# Substitutions in a minibinder for a Rieske protein

The target is a Rieske (2Fe-2S) protein from Actinomycetota.

Target sequence: MSEGVSEAMEDWTPSGVAGADLVDGKPVRATIGAIDVFLCRLGDRLFALDNRCNHMGGPLHRGVVKGGPQPTVTCPVHGSIFWLADGRLIRGPASRPQPAYEIRVNGGMIEVRSSPRPT

Starting binder: NAAEAFREALADEFYELPRELIKRTDDPEYIRERHRIASEFLGADQRGDAEGMIRAYRELLELAQ

The structures and binding effects here are all model predictions, so experiments might show something different.

1. Q: The binder's Asp12 forms a salt bridge with the target's Arg62, while its Leu42 rests on the target's Met56, Gly57, Gly58 and Val77. How is predicted binding affected by Asp12Glu/Leu42Tyr? A: Very negatively, so the starting design remains the baseline. No reliable bound structure emerges. Both side chains grow, which may crowd the interface, but the blame cannot be assigned to either one.

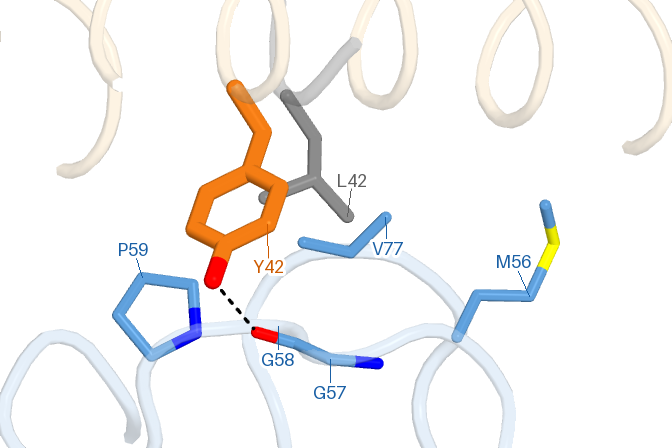
Leu42Tyr near the target's Met56 to Pro59 and Val77, with the old side chain gray, the new one orange and target residues blue. In every panel, a dashed line is a polar contact in that particular model; a bond that most other predictions lack is treated as absent in the text.

2. Q: Could Leu42Ile, at that same second-helix position against the target's Met56, Gly57, Gly58 and Val77, cost the binder some grip? A: Yes, the predicted grip loosens sharply. Ile42 keeps the target's glycines but loses Met56 and Val77, and the binder's Glu8 loses its hydrogen bond to the target's Arg62 backbone. Isoleucine is just as greasy as leucine but branches nearer the backbone, so shape is the likely problem.

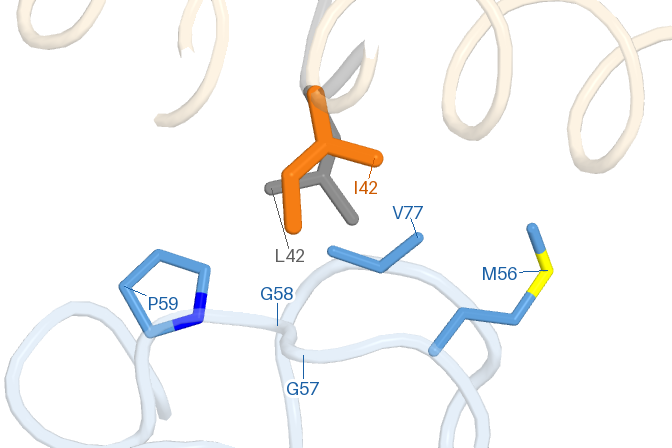
Leu42Ile beside the target's Met56, Gly57, Gly58 and Val77.

3. Q: Does Leu42Arg, which puts a charge where leucine covers those same target residues, represent an improvement? A: No, it is a large predicted regression, and the mutant cannot be placed on the target with confidence. This largely nonpolar patch probably offers little to compensate for burying a positive charge.

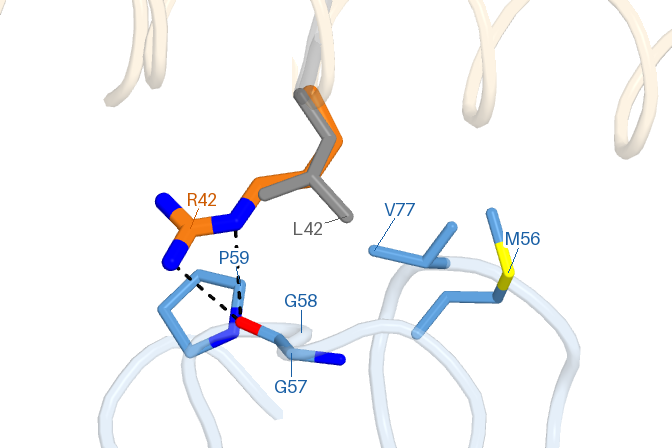
Leu42Arg with the target's Met56 to Pro59 and Val77.

4. Q: Ala11, in the binder's first helix, sits against the target's Arg62. Does Ala11Tyr retain, exceed or fall short of the baseline's predicted binding? A: It falls far short, leaving no trustworthy picture of the complex. An aromatic ring may be too bulky for a spot so close to that arginine and its salt bridges.

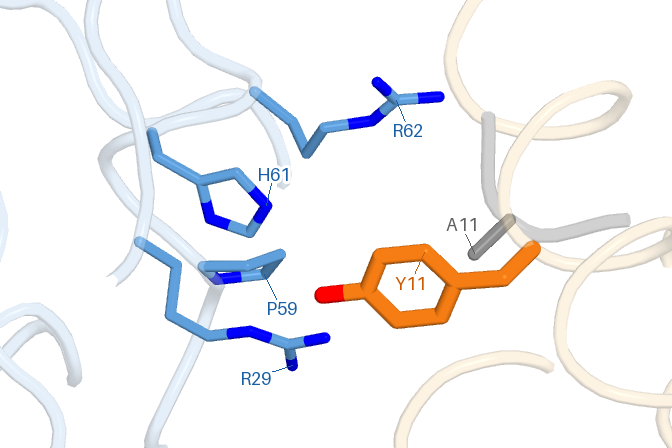
Ala11Tyr near the target's Arg29, Pro59, His61 and Arg62.

5. Q: The binder's Ala2 has no lasting target contact, and its second-helix His35 leans on the target's His78. Before Ala2Pro/His35Lys goes on an order sheet, does it hurt binding? A: No, it is predicted to help, and this mutant becomes the baseline. Lys35 still leans on His78, and Pro2 stays clear of the target. The contacts do not explain the gain or say which substitution earns it.

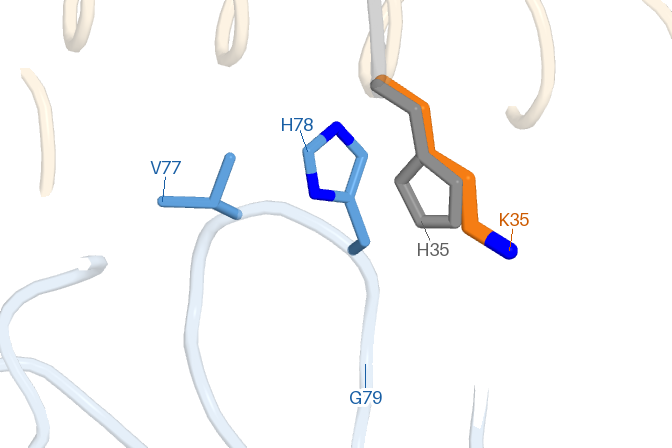
His35Lys beside the target's Val77, His78 and Gly79.

6. Q: Pro18 lies within the binder's first helix and makes no regular contact with the target. How is predicted binding affected by Pro18Asn? A: Positively, and Asn18 joins the baseline. It hydrogen-bonds to the backbone of the target's Pro76. The binder's Arg19 settles against the target's Gly63 and Val64, while binder Ala11 and Tyr15 lose touch with target Arg62 and Val77, respectively. The new bond may help, as may simply removing a proline, which tends to distort a helix.

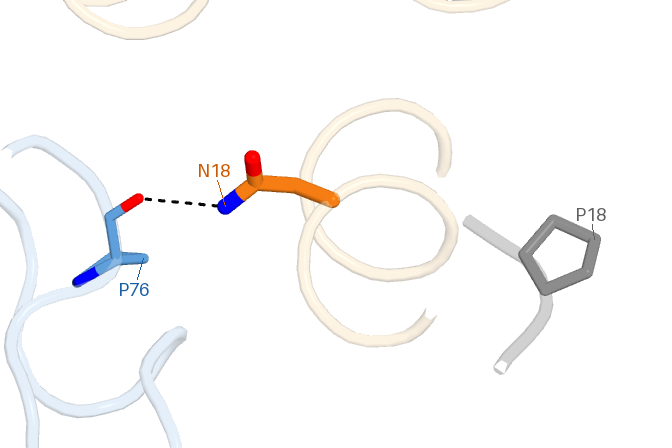
Pro18Asn and the target's Pro76, with the old binder laid onto the new pose.

7. Q: The binder's neighboring Arg19 hydrogen-bonds to the target's Arg62 backbone and lies along its Gly63 and Val64. Could Arg19Asn cost some grip? A: No, the predicted grip stays about as before, and the baseline stands. Asn19 keeps the hydrogen bond and the Val64 contact, giving up Gly63. A backbone partner needs no charge, which may be why a neutral amide suffices.

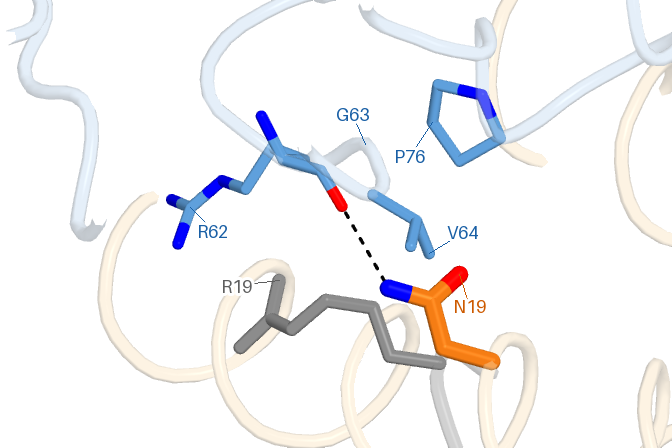
Arg19Asn with the target's Arg62, Gly63, Val64 and Pro76.

8. Q: Ser39, in the binder's second helix, hydrogen-bonds to the target's His78. Is Ser39Asn an improvement? A: No, it is a predicted regression. Asn39 keeps the bond and also presses against His78, so extra contact does not guarantee a gain. The smaller serine may make that bond with less strain.

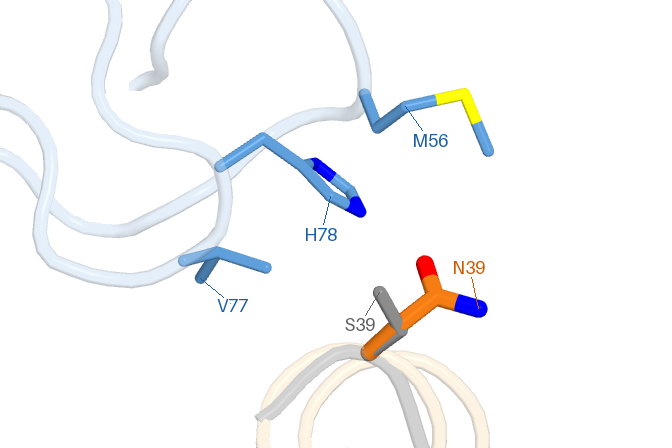
Ser39Asn near the target's Met56, Val77 and His78.

9. Q: The binder's Arg19 engages the target's Arg62 to Val64, whereas its second-helix Gly43 has no steady partner. Does Arg19Asn/Gly43Arg retain, exceed or fall short of the baseline's predicted binding? A: It retains it, and is not adopted. Asn19 keeps only the backbone hydrogen bond, Arg43 just grazes the target's Met56, and the binder's Arg34 gains a bond to the target's Val77 backbone. Since Arg19Asn alone is neutral, Arg43 seems to add little.

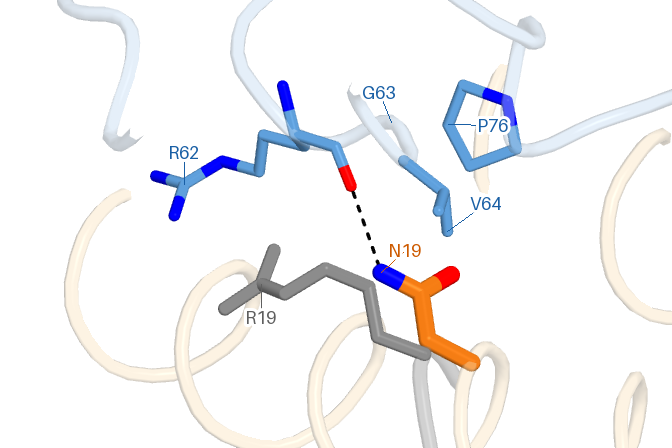
Arg19Asn near the target's Arg62 to Val64 and Pro76.

10. Q: Asn1, at the binder's very tip, has no lasting hold on the target. Would ordering Asn1Ser mean worse binding? A: No, it is predicted to be essentially neutral, and Asn1 stays. Serine finds no partner either, as might be expected of a loose chain end.

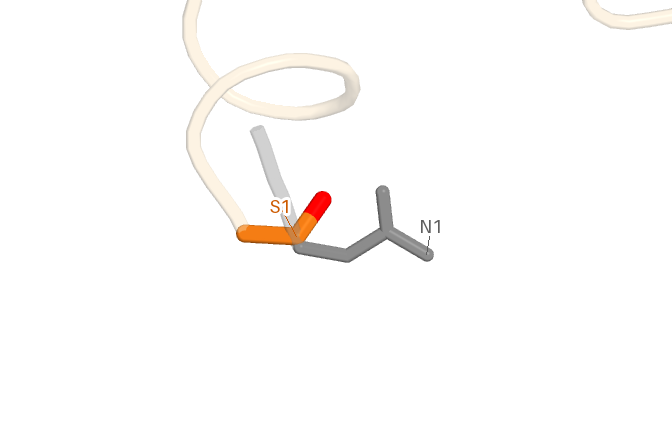
Asn1Ser, with no target residue close enough to draw.

11. Q: Glu51 belongs to the binder's third helix and makes no consistent target contact. How is predicted binding affected by Glu51Ala? A: It isn't, really, so the baseline keeps Glu51. Alanine is also out of contact, and the lost charge appears too remote to matter.

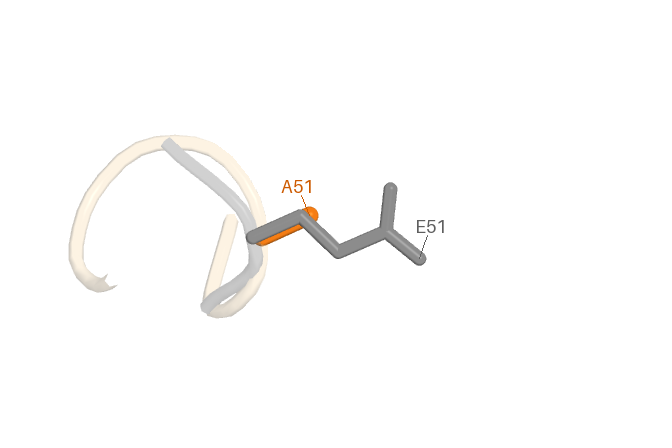
Glu51Ala, with no target residue within drawing range.

12. Q: The binder's Arg19 meets the target's Arg62 to Val64, and its second-helix Ala38 nestles against the target's Val77. Could Arg19Tyr/Ala38Gln cost some grip? A: Yes, the predicted grip loosens drastically, and no dependable binding arrangement is found. Glutamine may overfill alanine's space, or tyrosine may fit poorly along the target's backbone. This mutant cannot separate the two.

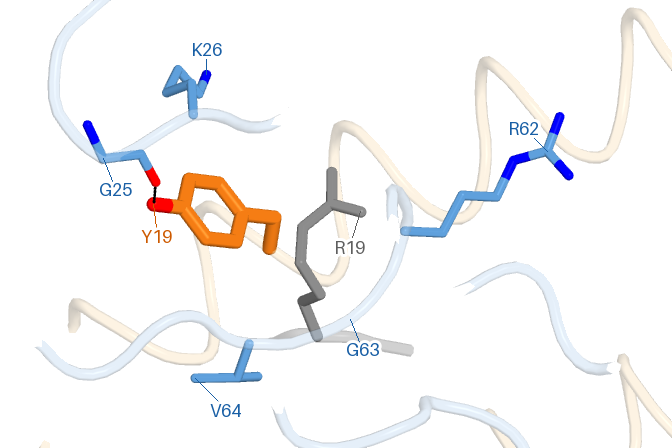
Arg19Tyr near the target's Gly25, Lys26 and Arg62 to Val64.

13. Q: The binder's Ala38 and Leu42 both touch the target's Val77, with Leu42 also covering Met56 to Gly58. Is Ala38Ser/Leu42Tyr an improvement? A: No, predicted binding is neither better nor worse, and the baseline holds. Ser38 stays against Val77 and hydrogen-bonds to its backbone. Tyr42 bonds to the target's Met56 and Gly57 backbone and lies over Gly57 to Pro59 and Val77. The binder's Ser39 adds packing against the target's His78, but its Gln46 loses a bond to the Met56 backbone, so gains and losses may cancel. Tyrosine can evidently fit here, suggesting that the first mutant's result depends on Glu12 or on other differences between these binders.

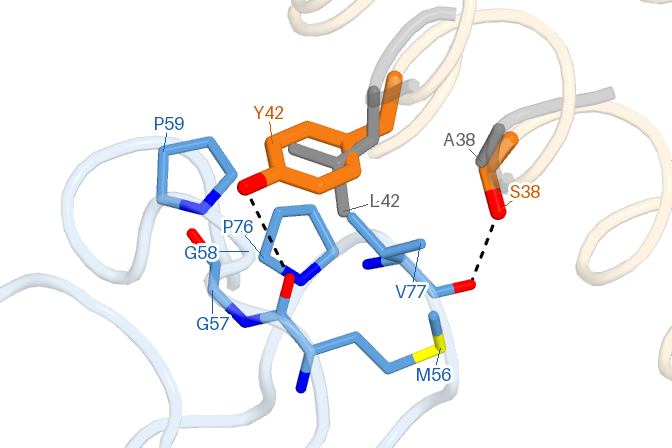
Leu42Tyr and Ala38Ser beside the target's Met56 to Pro59, Pro76 and Val77.

14. Q: With the binder's Ala38 tucked against the target's Val77, does Ala38Val retain, exceed or fall short of the baseline's predicted binding? A: It falls far short. Val38 still touches Val77, but the binder's Arg19 leaves the target's Gly63 and its Arg34 loses a hydrogen bond to the target's Pro76 backbone. A branched side chain probably wedges the surfaces apart, consistent with small serine being tolerated in the previous mutant.

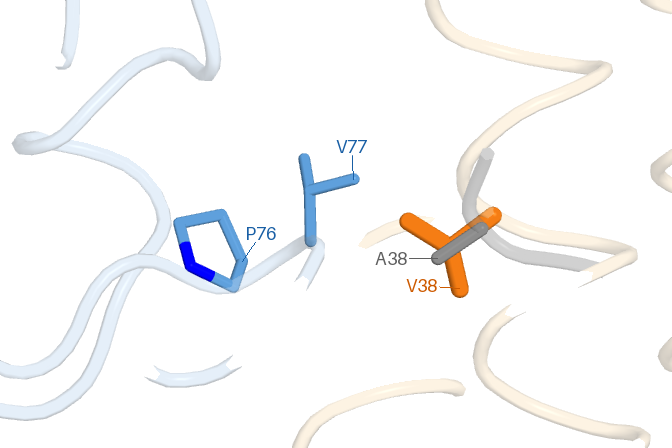
Ala38Val with the target's Pro76 and Val77.

15. Q: The binder's first-helix Glu8 forms salt bridges with the target's Arg29 and Arg62, and its Asn18 bonds to the target's Pro76 backbone. Would an order for Glu8Asp/Asn18Leu sacrifice binding? A: No, the pair is essentially neutral in prediction and is not kept. The shorter Asp8 reaches only Arg29, while Leu18 rests on Pro76. The binder's Arg19 and Arg34 lose the same contacts as in the previous mutant. Nonpolar packing may make up for the losses, or escaping proline may be what matters most at position 18.

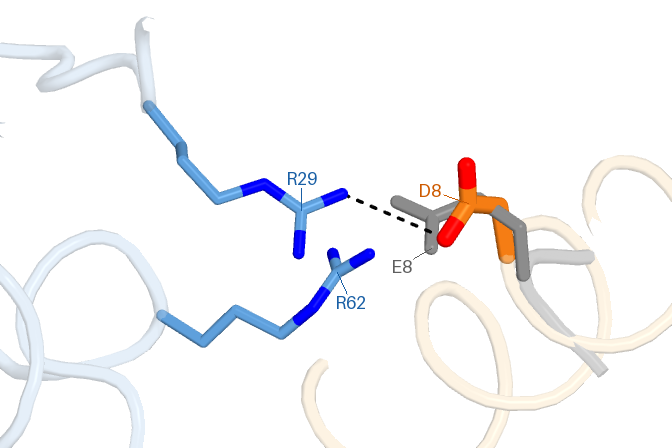
Glu8Asp with the target's Arg29 and Arg62.

16. Q: Arg34 reaches from the binder's second helix to hydrogen-bond with the target's Pro76 backbone. How is predicted binding affected by Arg34Tyr? A: Negatively. Tyr34 makes no stable target contact, perhaps because a stiff ring cannot follow arginine's flexible path. The lost bond may be only part of the reason, since the previous mutant manages without it.

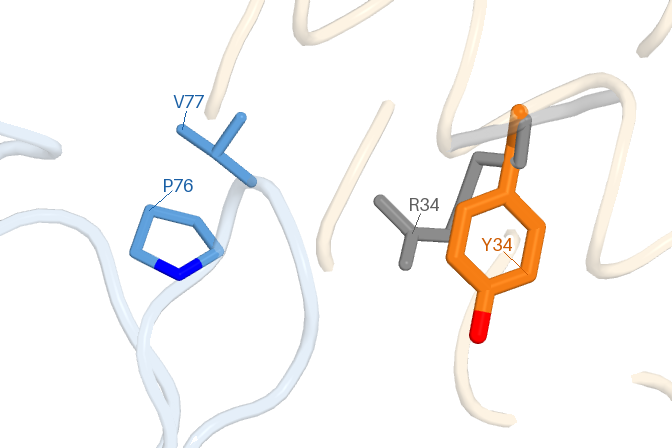
Arg34Tyr near the target's Pro76 and Val77.

17. Q: The binder's first-helix Ile22 touches the target's Val64, while its third-helix Leu61 has no steady target contact. Could Ile22Met/Leu61Ile cost some grip? A: No, the predicted grip tightens, making this the new baseline. Met22 spreads across the target's Val64, Thr74 and Pro76, and the binder's Arg34 adds a hydrogen bond to the target's Val77 backbone. Methionine's longer reach is a plausible cause, though Ile61, still out of contact, could contribute through the binder's fold.

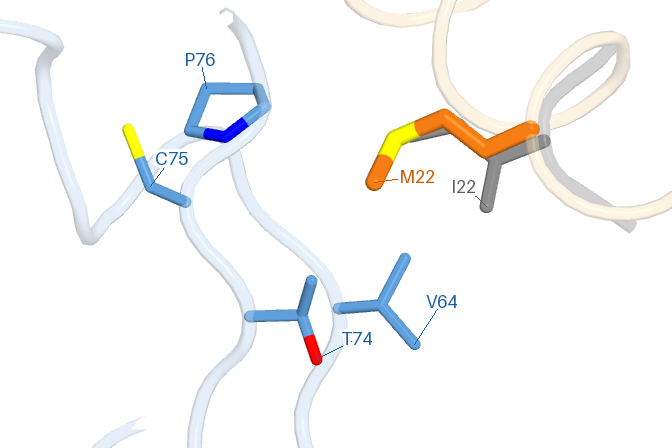
Ile22Met with the target's Val64, Thr74, Cys75 and Pro76.

That mutant is the best overall. It carries Ala2Pro/Pro18Asn/Ile22Met/His35Lys/Leu61Ile, has a confidently modelled interface and is predicted to bind far better than the starting design.

Final binder: NPAEAFREALADEFYELNRELMKRTDDPEYIRERKRIASEFLGADQRGDAEGMIRAYRELIELAQ

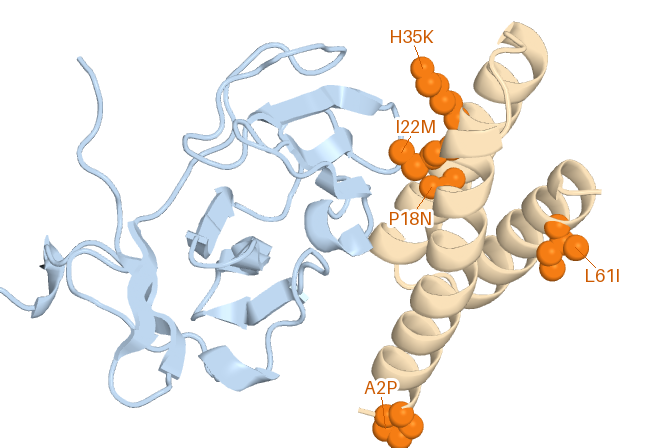
The final complex, with the target pale blue, the binder pale orange and side chains that differ from the start as orange spheres.

What does this target want from a binder? On the first helix, the predictions favor acidic side chains at 8 and 12 facing the target's Arg62, with Glu8 also reaching its Arg29. Tyr15, never varied, covers the target's Pro59, Arg62 and Pro76. Position 18 does better with asparagine than proline, and leucine also appears workable. Position 19 accepts arginine or asparagine as a donor to the target's Arg62 backbone. A long, flexible nonpolar residue at 22 appears to suit the target's Val64, Thr74 and Pro76.

On the second helix, the predictions favor Arg34 reaching the target's Pro76 and Val77 backbone, a small residue at 38 against Val77, and Ser39 bonding to the target's His78, with Lys35 alongside. Leucine at 42 fits the target's Met56 to Gly58 and Val77, tyrosine matches it when paired with Ser38, and Gln46 bonds to the Met56 backbone.

The substitutions to avoid, by these predictions, are tyrosine at 11 or 34, valine at 38, asparagine at 39, and isoleucine or arginine at 42, along with the pairs Asp12Glu/Leu42Tyr and Arg19Tyr/Ala38Gln. Extra bulk seems best placed where there is more target surface to reach, and is risky where a small residue already fits snugly.